What makes a small binder fit a PqqD family protein

Our target is a PqqD family protein from Lachnospiraceae, and the sequence shown may be one domain of something larger. The family is best known for small proteins that hold a peptide while it is turned into the cofactor PQQ. The binder is a minibinder of 77 residues.

Target sequence: METCRRVKIAVRRHVMYKRRERPYQKIKNDTRTLVLAGDQKSIIILNETAFVIWETCDGLNLRELVKKILELYKLPEEEYQATIENDCQNILTYLAENGLIKEYH
Starting binder, our first parent sequence: QPLPPEMVADIEFDEEANEYRINIVVRDSDGEIKYLPLILRLVPRVKPRSLEDDIYQVKLSDDPNPEPVELPISYDN

Computed backbone of the complex, before any changes:
């Protein structure tokens, strides 16, 4: 179990993220953003953190992104790194599934 | 090539219904602009906040009176 997890993490360290430009609109008096999906058949609603990840992830790998998020929210790495990494990965997976980013090496 | 125009033609807030009423700009295969209405109804939060809260997909509809989609109240408002 530990070995499988470590191999999965090592593979993900080589993965980089490319932000796809999409029309979006921040909701006035709200922290959420509407993004038009690539097929124009749906709207993706992003909370503030997901929007920051989408705007920031271009050219980064997961480790670099997690570091930026920890700094932005002024969270101690020792306490929050694993939680933020998991949340970032979940959000990045969701963004990729909806055509807002893509992965490359 | 120039970027596409803004995705939203207008946003109005209906205080009585507690809803955002939004006209979404999309382009058909011929490049013609269409306006699709979207209604987001603000509802109270019933779950603790998480990083994945308010991250979801809403299907657009050709219905001029689409069903409202529930949107929990923003934590920052």

Where does the binder sit? It covers a face of the target built from strands, helices and the loops between them. The strands offer greasy side chains: Leu34, Leu36, Ile43 and Ile45. The helices add Ala50, Ile91 and Tyr94, with polar Asn90 and Asn98 close by. Around these lie charged and polar loop residues, among them Arg32, Asp39, Gln40 and Asn47. The binder's fourth strand pairs with the target strand holding Ile43 and Ile45. No one has measured any of this in a laboratory: the structures are modelled, and each effect is judged by how well a structure predictor rates the interface.

Would Tyr20 to Phe, Ile24 to Met, Leu40 to Asn and Lys59 to Tyr, made together, be a gain or a loss for binding to the target? A loss, and a large one by prediction. In the parent sequence, Tyr20 and Ile24, both on the second strand, rest against the target's Ile27 and Ile43. Leu40 only grazes Leu34 and Ile45, and Lys59 only grazes Lys41 and Ser42. The model cannot place the variant reliably, so its new contacts can't be read. Asparagine's polarity may suit that greasy patch poorly, but four mutations share the blame.

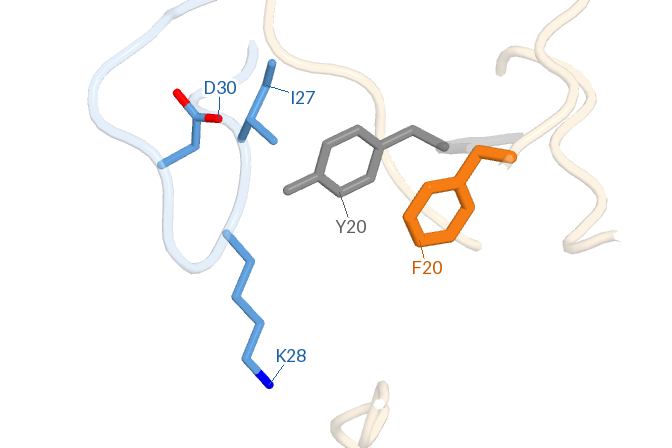
Tyr20 to Phe, with the old side chain gray, the new one orange and the target's Ile27, Lys28 and Asp30 blue, the variant being laid onto the earlier design's pose. Throughout, dashed lines are the polar contacts of just the one model drawn; the description keeps to bonds found in a majority of the models.

Tell me whether Val8 to Ile, Val26 to Glu, Leu38 to Glu and Ser50 to Asp affect how the binder binds the target. They seem to: predicted binding weakens greatly. The parent's Val8 lies on the target's Gln25, Val26 on Leu36 and Gln40, and Leu38 lightly on Ile43, while Ser50 has no lasting contact. Again the variant has no trustworthy placement. Two new negative charges facing greasy target residues are a likely burden, though the round can't separate them from the rest.

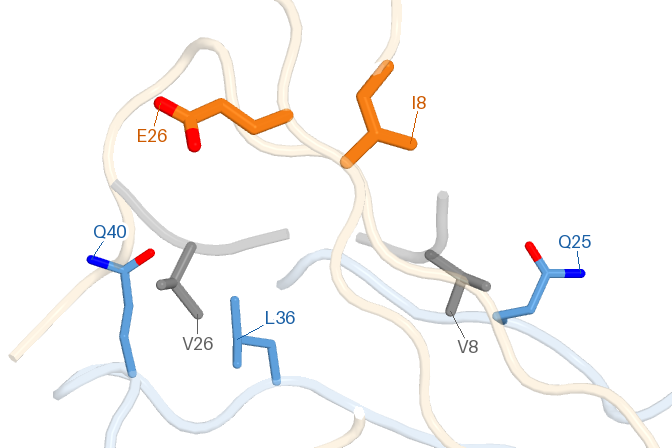
Val26 to Glu and Val8 to Ile, laid onto the earlier design's pose, with the target's Gln25, Leu36 and Gln40.

Does Asp76 to His hurt the binder's binding? No, predicted binding is essentially unchanged. Asp76, in a loop near the binder's end, touches the target's Thr31 and sits near Glu48, which carries the same negative charge. His76 still touches Thr31 and the clash of charges is gone, yet nothing improves. Perhaps that repulsion was weak to begin with. The parent sequence stays as it was.

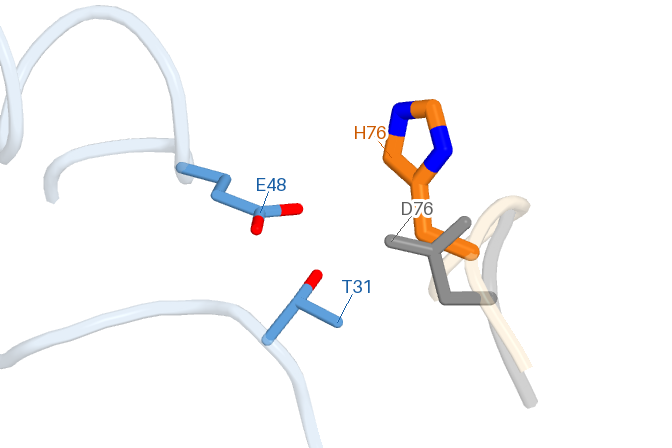
Asp76 to His, with the target's Thr31 and Glu48.

How is the thermodynamic favourability of binding affected by Leu40 to Lys, Leu60 to Arg, Ile73 to Asp and Asn77 to Arg? It goes down, far down, in the prediction. Leu60 packs against the target's Lys41, Ser42 and Ile43, and its backbone pairs with Lys41. Asn77 hydrogen-bonds to the backbone of Asn29, while Leu40 and Ile73 make only light contact. No dependable pose comes back. Three greasy side chains become charged at once, which probably costs packing, but no single mutation can be blamed.

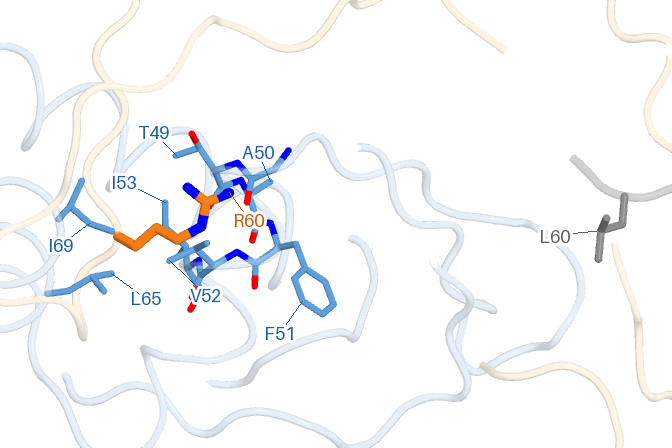
Leu60 to Arg, laid onto the earlier design's pose, near target residues that include Glu48, Thr49, Ala50 and Phe51.

Characterise the binding outcome of Arg27 to Asn. Unchanged binding, according to the model. Arg27 is on the second strand, and its backbone hydrogen-bonds to the target's Gln40. Asn27 makes the same bond. Since the contact belongs to the backbone, the side chain can plausibly change without much consequence.

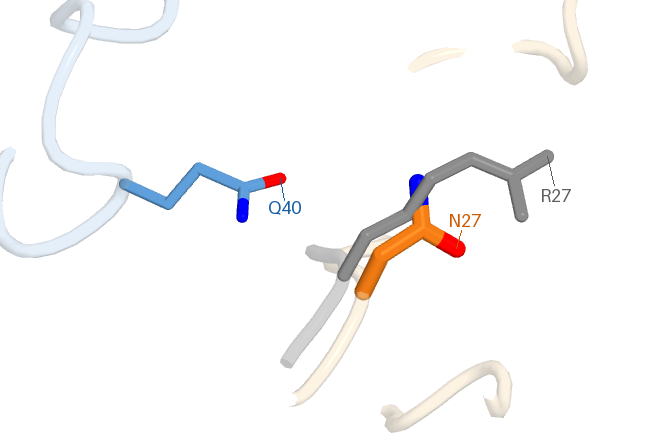
Arg27 to Asn, with the target's Gln40.

Would Asp53 to Asn be a gain or a loss for binding to the target? A gain, by prediction. Asp53 sits in the loop before the fourth strand, and its backbone hydrogen-bonds to the target's Asn47. Asn53 loses that bond and holds no lasting contact, while the binder's Ile22 now reaches the target's Leu34. The mutation removes a negative charge, but the contacts don't really explain the gain. Asn53 joins the parent sequence.

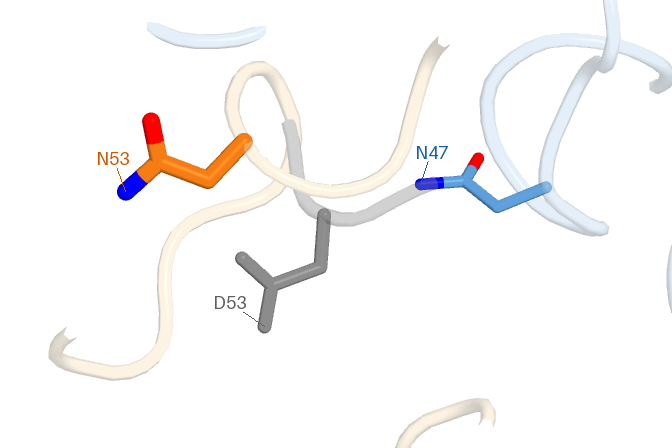
Asp53 to Asn, with the target's Asn47.

Tell me whether Leu51 to Gln affects how the binder binds the target. It doesn't appear to, in the prediction. In the same loop, Leu51 packs against the target's Thr49, Asp87 and Ile91, with a backbone hydrogen bond to Asn47. Gln51 keeps none of this, and the neighbouring Glu52 loses its bond to Asn90. Small contacts gained by Val8, Ser74 and Asp76 may make up the difference. Leu51 stays for now.

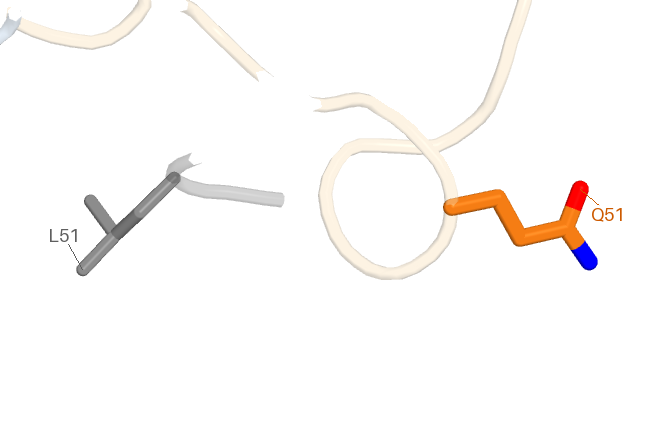
Leu51 to Gln, with the old binder laid onto the new pose and no target residue close enough to be drawn.

Does the set Leu51 to Gln, Glu52 to Met, Gln57 to Arg and Lys59 to Arg hurt the binder's binding? No, it is predicted to help. Gln51 now hydrogen-bonds to the target's Thr49. Glu52 sat near Asp87, a like charge; Met52 instead packs on Asn90, Ile91 and Tyr94. Arg57 gives up the bonds to Tyr94 and Asn98 but forms a salt bridge with Asp39, opposite charges meeting. Arg59, like Lys59, only skims Lys41 and Ser42. Gln51 alone made no difference, so the gain seems to need its companions, though which ones is unknown. All four mutations enter the parent sequence.

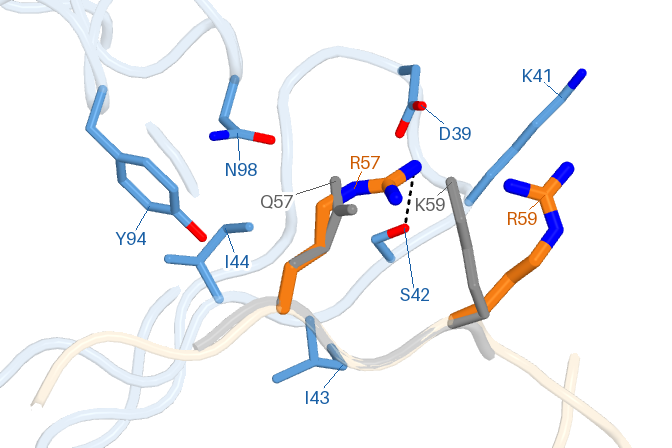
Gln57 to Arg and Lys59 to Arg, with target residues that include Asp39, Ser42, Ile44 and Asn98.

How is the thermodynamic favourability of binding affected by Ile22 to Met, Ile55 to Lys, Tyr56 to Val and Arg57 to Leu? It goes down, with a large predicted drop. Met22 still packs on the target's Leu34, and Val56 keeps both its backbone pairing and its packing with Ile45. Lys55 loses Ala50 and keeps Tyr94. Leu57 loses the salt bridge to Asp39, which Arg59 picks up, and keeps only Ser42. A charged lysine in a greasy spot is a reasonable suspect, but the four came together.

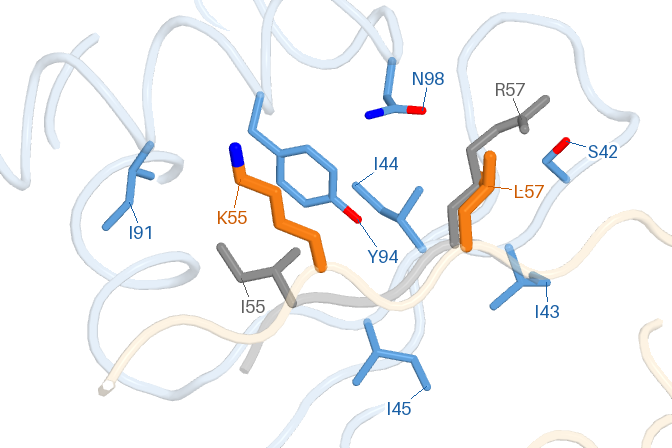
Arg57 to Leu and Ile55 to Lys, with target residues that include Ser42, Ile44, Ile91 and Tyr94.

Characterise the binding outcome of Ile24 to Thr. Impaired binding, the model predicts. Ile24, on the second strand, packs against the target's Ile43, and Thr24 has no lasting contact. This mutation stands alone, so the likely reason is simple: threonine is smaller and more polar, and it leaves a greasy partner uncovered.

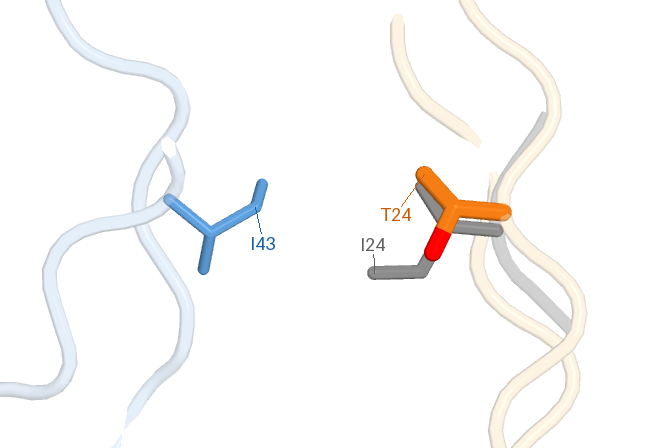
Ile24 to Thr, with the target's Ile43.

Would Leu40 to Met be a gain or a loss for binding to the target? A gain, as predicted. On the third strand, Leu40 packs on the target's Ile45. Met40 keeps Ile45 and adds Ile27, perhaps because methionine is longer and still greasy. Leu71 and Pro72 loosen their hold on Arg32, evidently a bearable price. Met40 is carried forward.

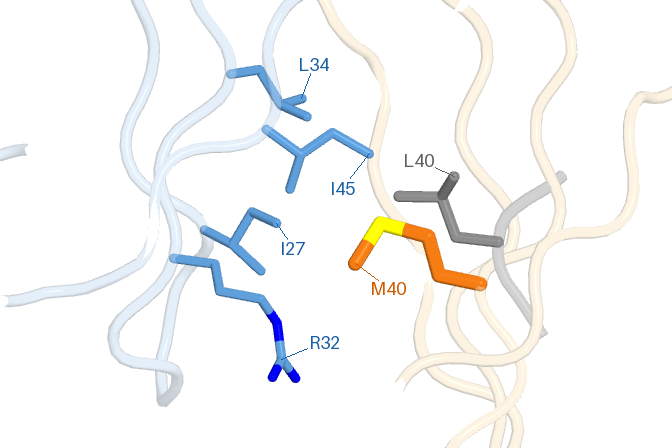
Leu40 to Met, with the target's Ile27, Arg32, Leu34 and Ile45.

Tell me whether Ser29 to Arg affects how the binder binds the target. It seems to: predicted binding weakens greatly. Ser29, in the loop after the second strand, hydrogen-bonds to the target's Gln40 through both backbone and side chain. Arg29 merely brushes Gln40, and nearby Pro5 and Asp28 lose contacts too. The much larger side chain probably doesn't fit where a small one did.

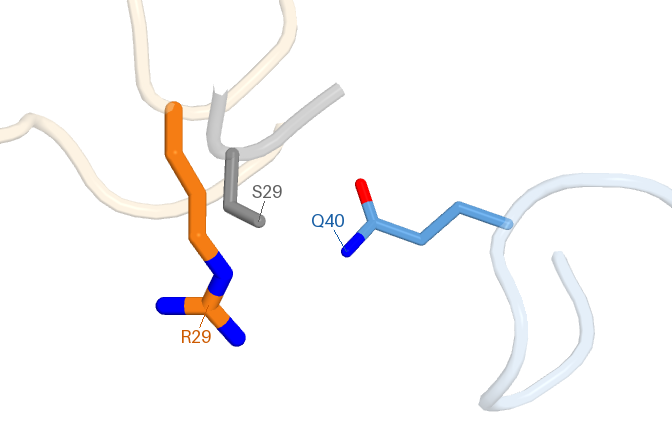
Ser29 to Arg, with the target's Gln40.

Does Arg59 to Pro hurt the binder's binding? No, binding is predicted to be essentially unchanged. On the fourth strand, Arg59 makes only slight contact with the target's Lys41 and Ser42, and so does Pro59. With so little resting on this side chain, there is probably little to lose. Arg59 remains in the parent sequence.

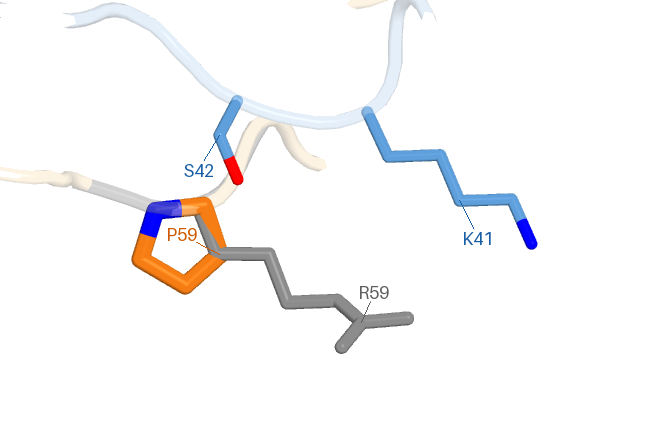
Arg59 to Pro, with the target's Lys41 and Ser42.

How is the thermodynamic favourability of binding affected by Val8 to Leu? It goes down, in the prediction. Val8, on the first strand, lightly touches the target's Gln25, and Leu8 does the same. Elsewhere, Pro5 loses Leu36 of the target, Gln51 its bond to Thr49, and Ile55 its contact with Asn47. Why one extra carbon should do this, the contacts don't say.

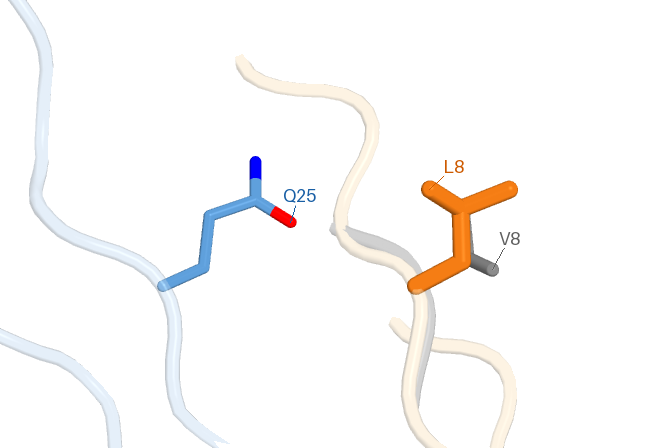
Val8 to Leu, with the target's Gln25.

Characterise the binding outcome of Ile11 to Glu, Leu42 to Met, Asp54 to Tyr and Arg57 to Met. Impaired binding, by prediction. Glu11 still packs on the target's Ile27 and gains a hydrogen bond to the backbone of Lys28. Met42 loses a faint touch on Arg32, and Tyr54 loses the bond to Asn47. Met57 keeps Ser42 and Ile44 but loses the salt bridge to Asp39, since methionine has no charge to offer. That loss may matter, but it isn't isolated here.

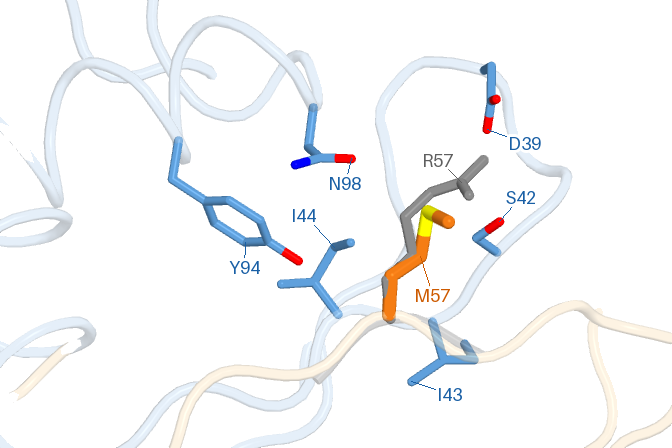
Arg57 to Met, with target residues that include Asp39, Ser42, Ile44 and Asn98.

Would Leu60 to Ser be a gain or a loss for binding to the target? A loss, the model predicts. Leu60 follows the fourth strand. Ser60 keeps the backbone pairing with the target's Lys41 and adds a side-chain bond to that residue's backbone, but the packing on Lys41, Ser42 and Ile43 disappears. The new polar contact apparently doesn't repay the lost greasy one.

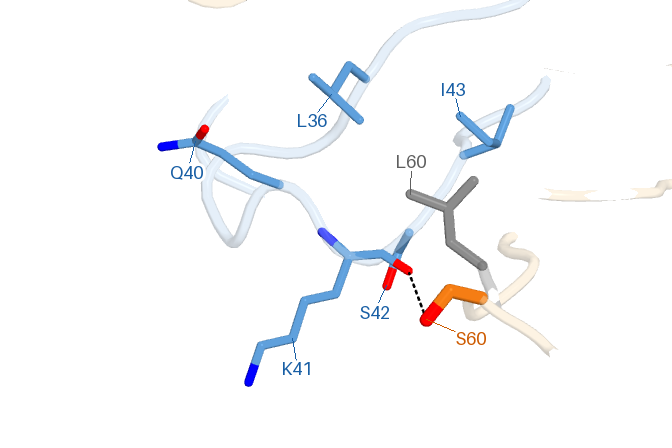
Leu60 to Ser, with the target's Leu36, Gln40, Lys41, Ser42 and Ile43.

Tell me whether the binder's Leu36 to His affects how it binds the target. It seems to: predicted binding weakens. This leucine, on the third strand, packs on the target's Ile43, and His36 finds no lasting partner. Histidine is more polar, which probably suits an isoleucine less well.

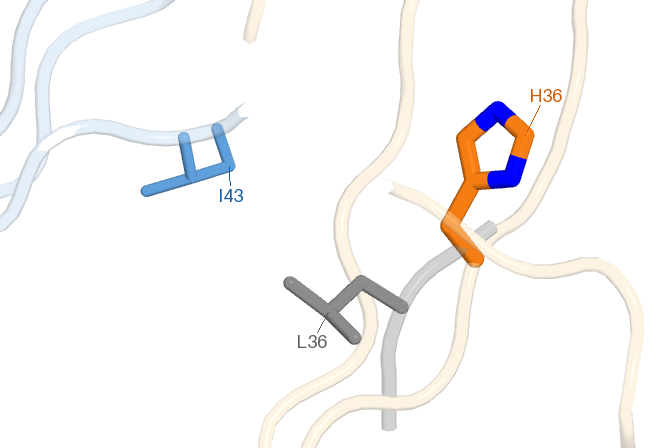
The binder's Leu36 to His, with the target's Ile43.

Does the set Ala9 to Thr, Leu42 to Asp, Met52 to Ile and Tyr56 to Val hurt the binder's binding? Yes, it is predicted to. Thr9 trades its backbone bond with the target's Gln25 for packing. Asp42 sits near Asp30, and two negative charges repel, a plausible part of the cost. Ile52 keeps Asn90 and Ile91 but loses Tyr94. Val56 keeps all that Tyr56 had with Ile45. The shares can't be divided.

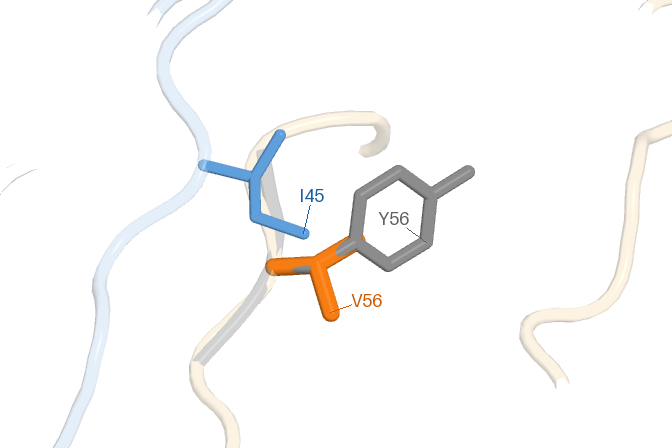
Tyr56 to Val, with the target's Ile45.

How is the thermodynamic favourability of binding affected by Pro5 to Trp, Met52 to Val, Val58 to Leu and Leu71 to Glu? It goes down, very far in the prediction. Trp5 holds the target's Pro23 and meets Arg22, but loses Leu36 and Gln40. Val52, shorter than methionine, loses Tyr94. Leu58 keeps its backbone pairing with Ile43 and gains Ile45, while Glu71 gives up a light touch on Ile45. The bulky tryptophan may fit badly, but no mutation is tested alone.

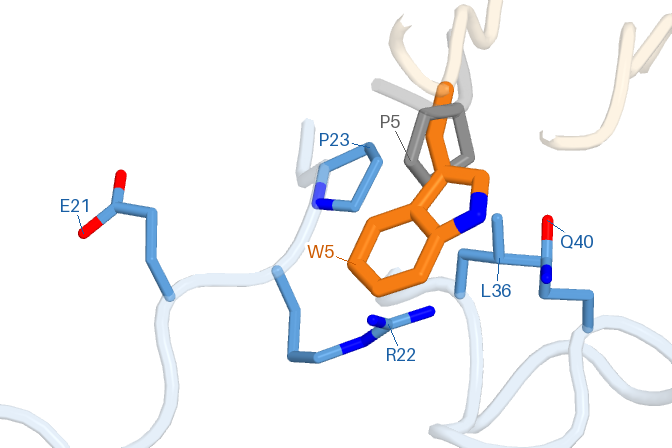
Pro5 to Trp, with the target's Glu21, Arg22, Pro23, Leu36 and Gln40.

The best design, then, is the parent sequence as it stood after Leu40 to Met. It carries Met40, Gln51, Met52, Asn53, Arg57 and Arg59, and its predicted binding is far better than the starting binder's.

Final binder: QPLPPEMVADIEFDEEANEYRINIVVRDSDGEIKYLPLIMRLVPRVKPRSQMNDIYRVRLSDDPNPEPVELPISYDN

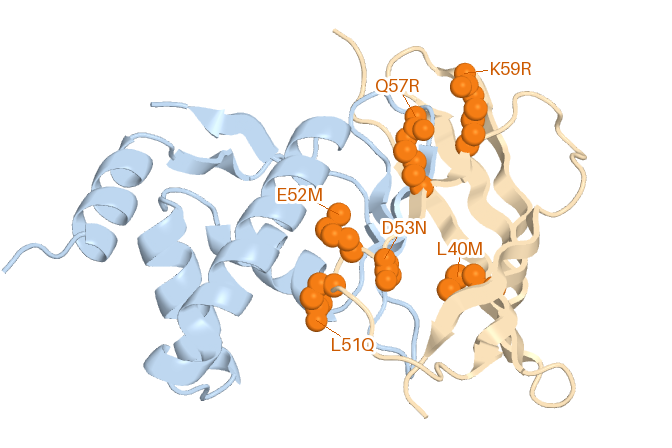
The whole final complex, target pale blue and binder pale orange, with the side chains that differ from the start as orange spheres.

So what does this target want from a binder? Above all, the predictions favor greasy side chains over its strands. Ile24, Leu36 and Leu60 of the binder all meet the target's Ile43, and each is predicted to bind worse when a more polar residue replaces it alone. Position 40 favors a long greasy side chain, methionine over leucine, to cover Ile27 and Ile45. Position 29 favors a small serine beside Gln40, not a large arginine. Position 8 favors valine over leucine, for reasons the contacts leave open, and position 53 favors asparagine over aspartate.

Other lessons are less certain, because the mutations came in groups. Arg57 pairs with the target's Asp39, and both groups that removed it fared worse. Met52 reaches Tyr94, which neither isoleucine nor valine does in the groups that failed. Ile55 probably belongs in its greasy spot by Ala50 and Tyr94. Positions 27, 59 and 76 look forgiving, each tolerating a change made alone. What should be avoided? Polar or charged side chains against the greasy strands, most clearly at 24, 36 and 60, and probably a negative charge close to the target's Asp30.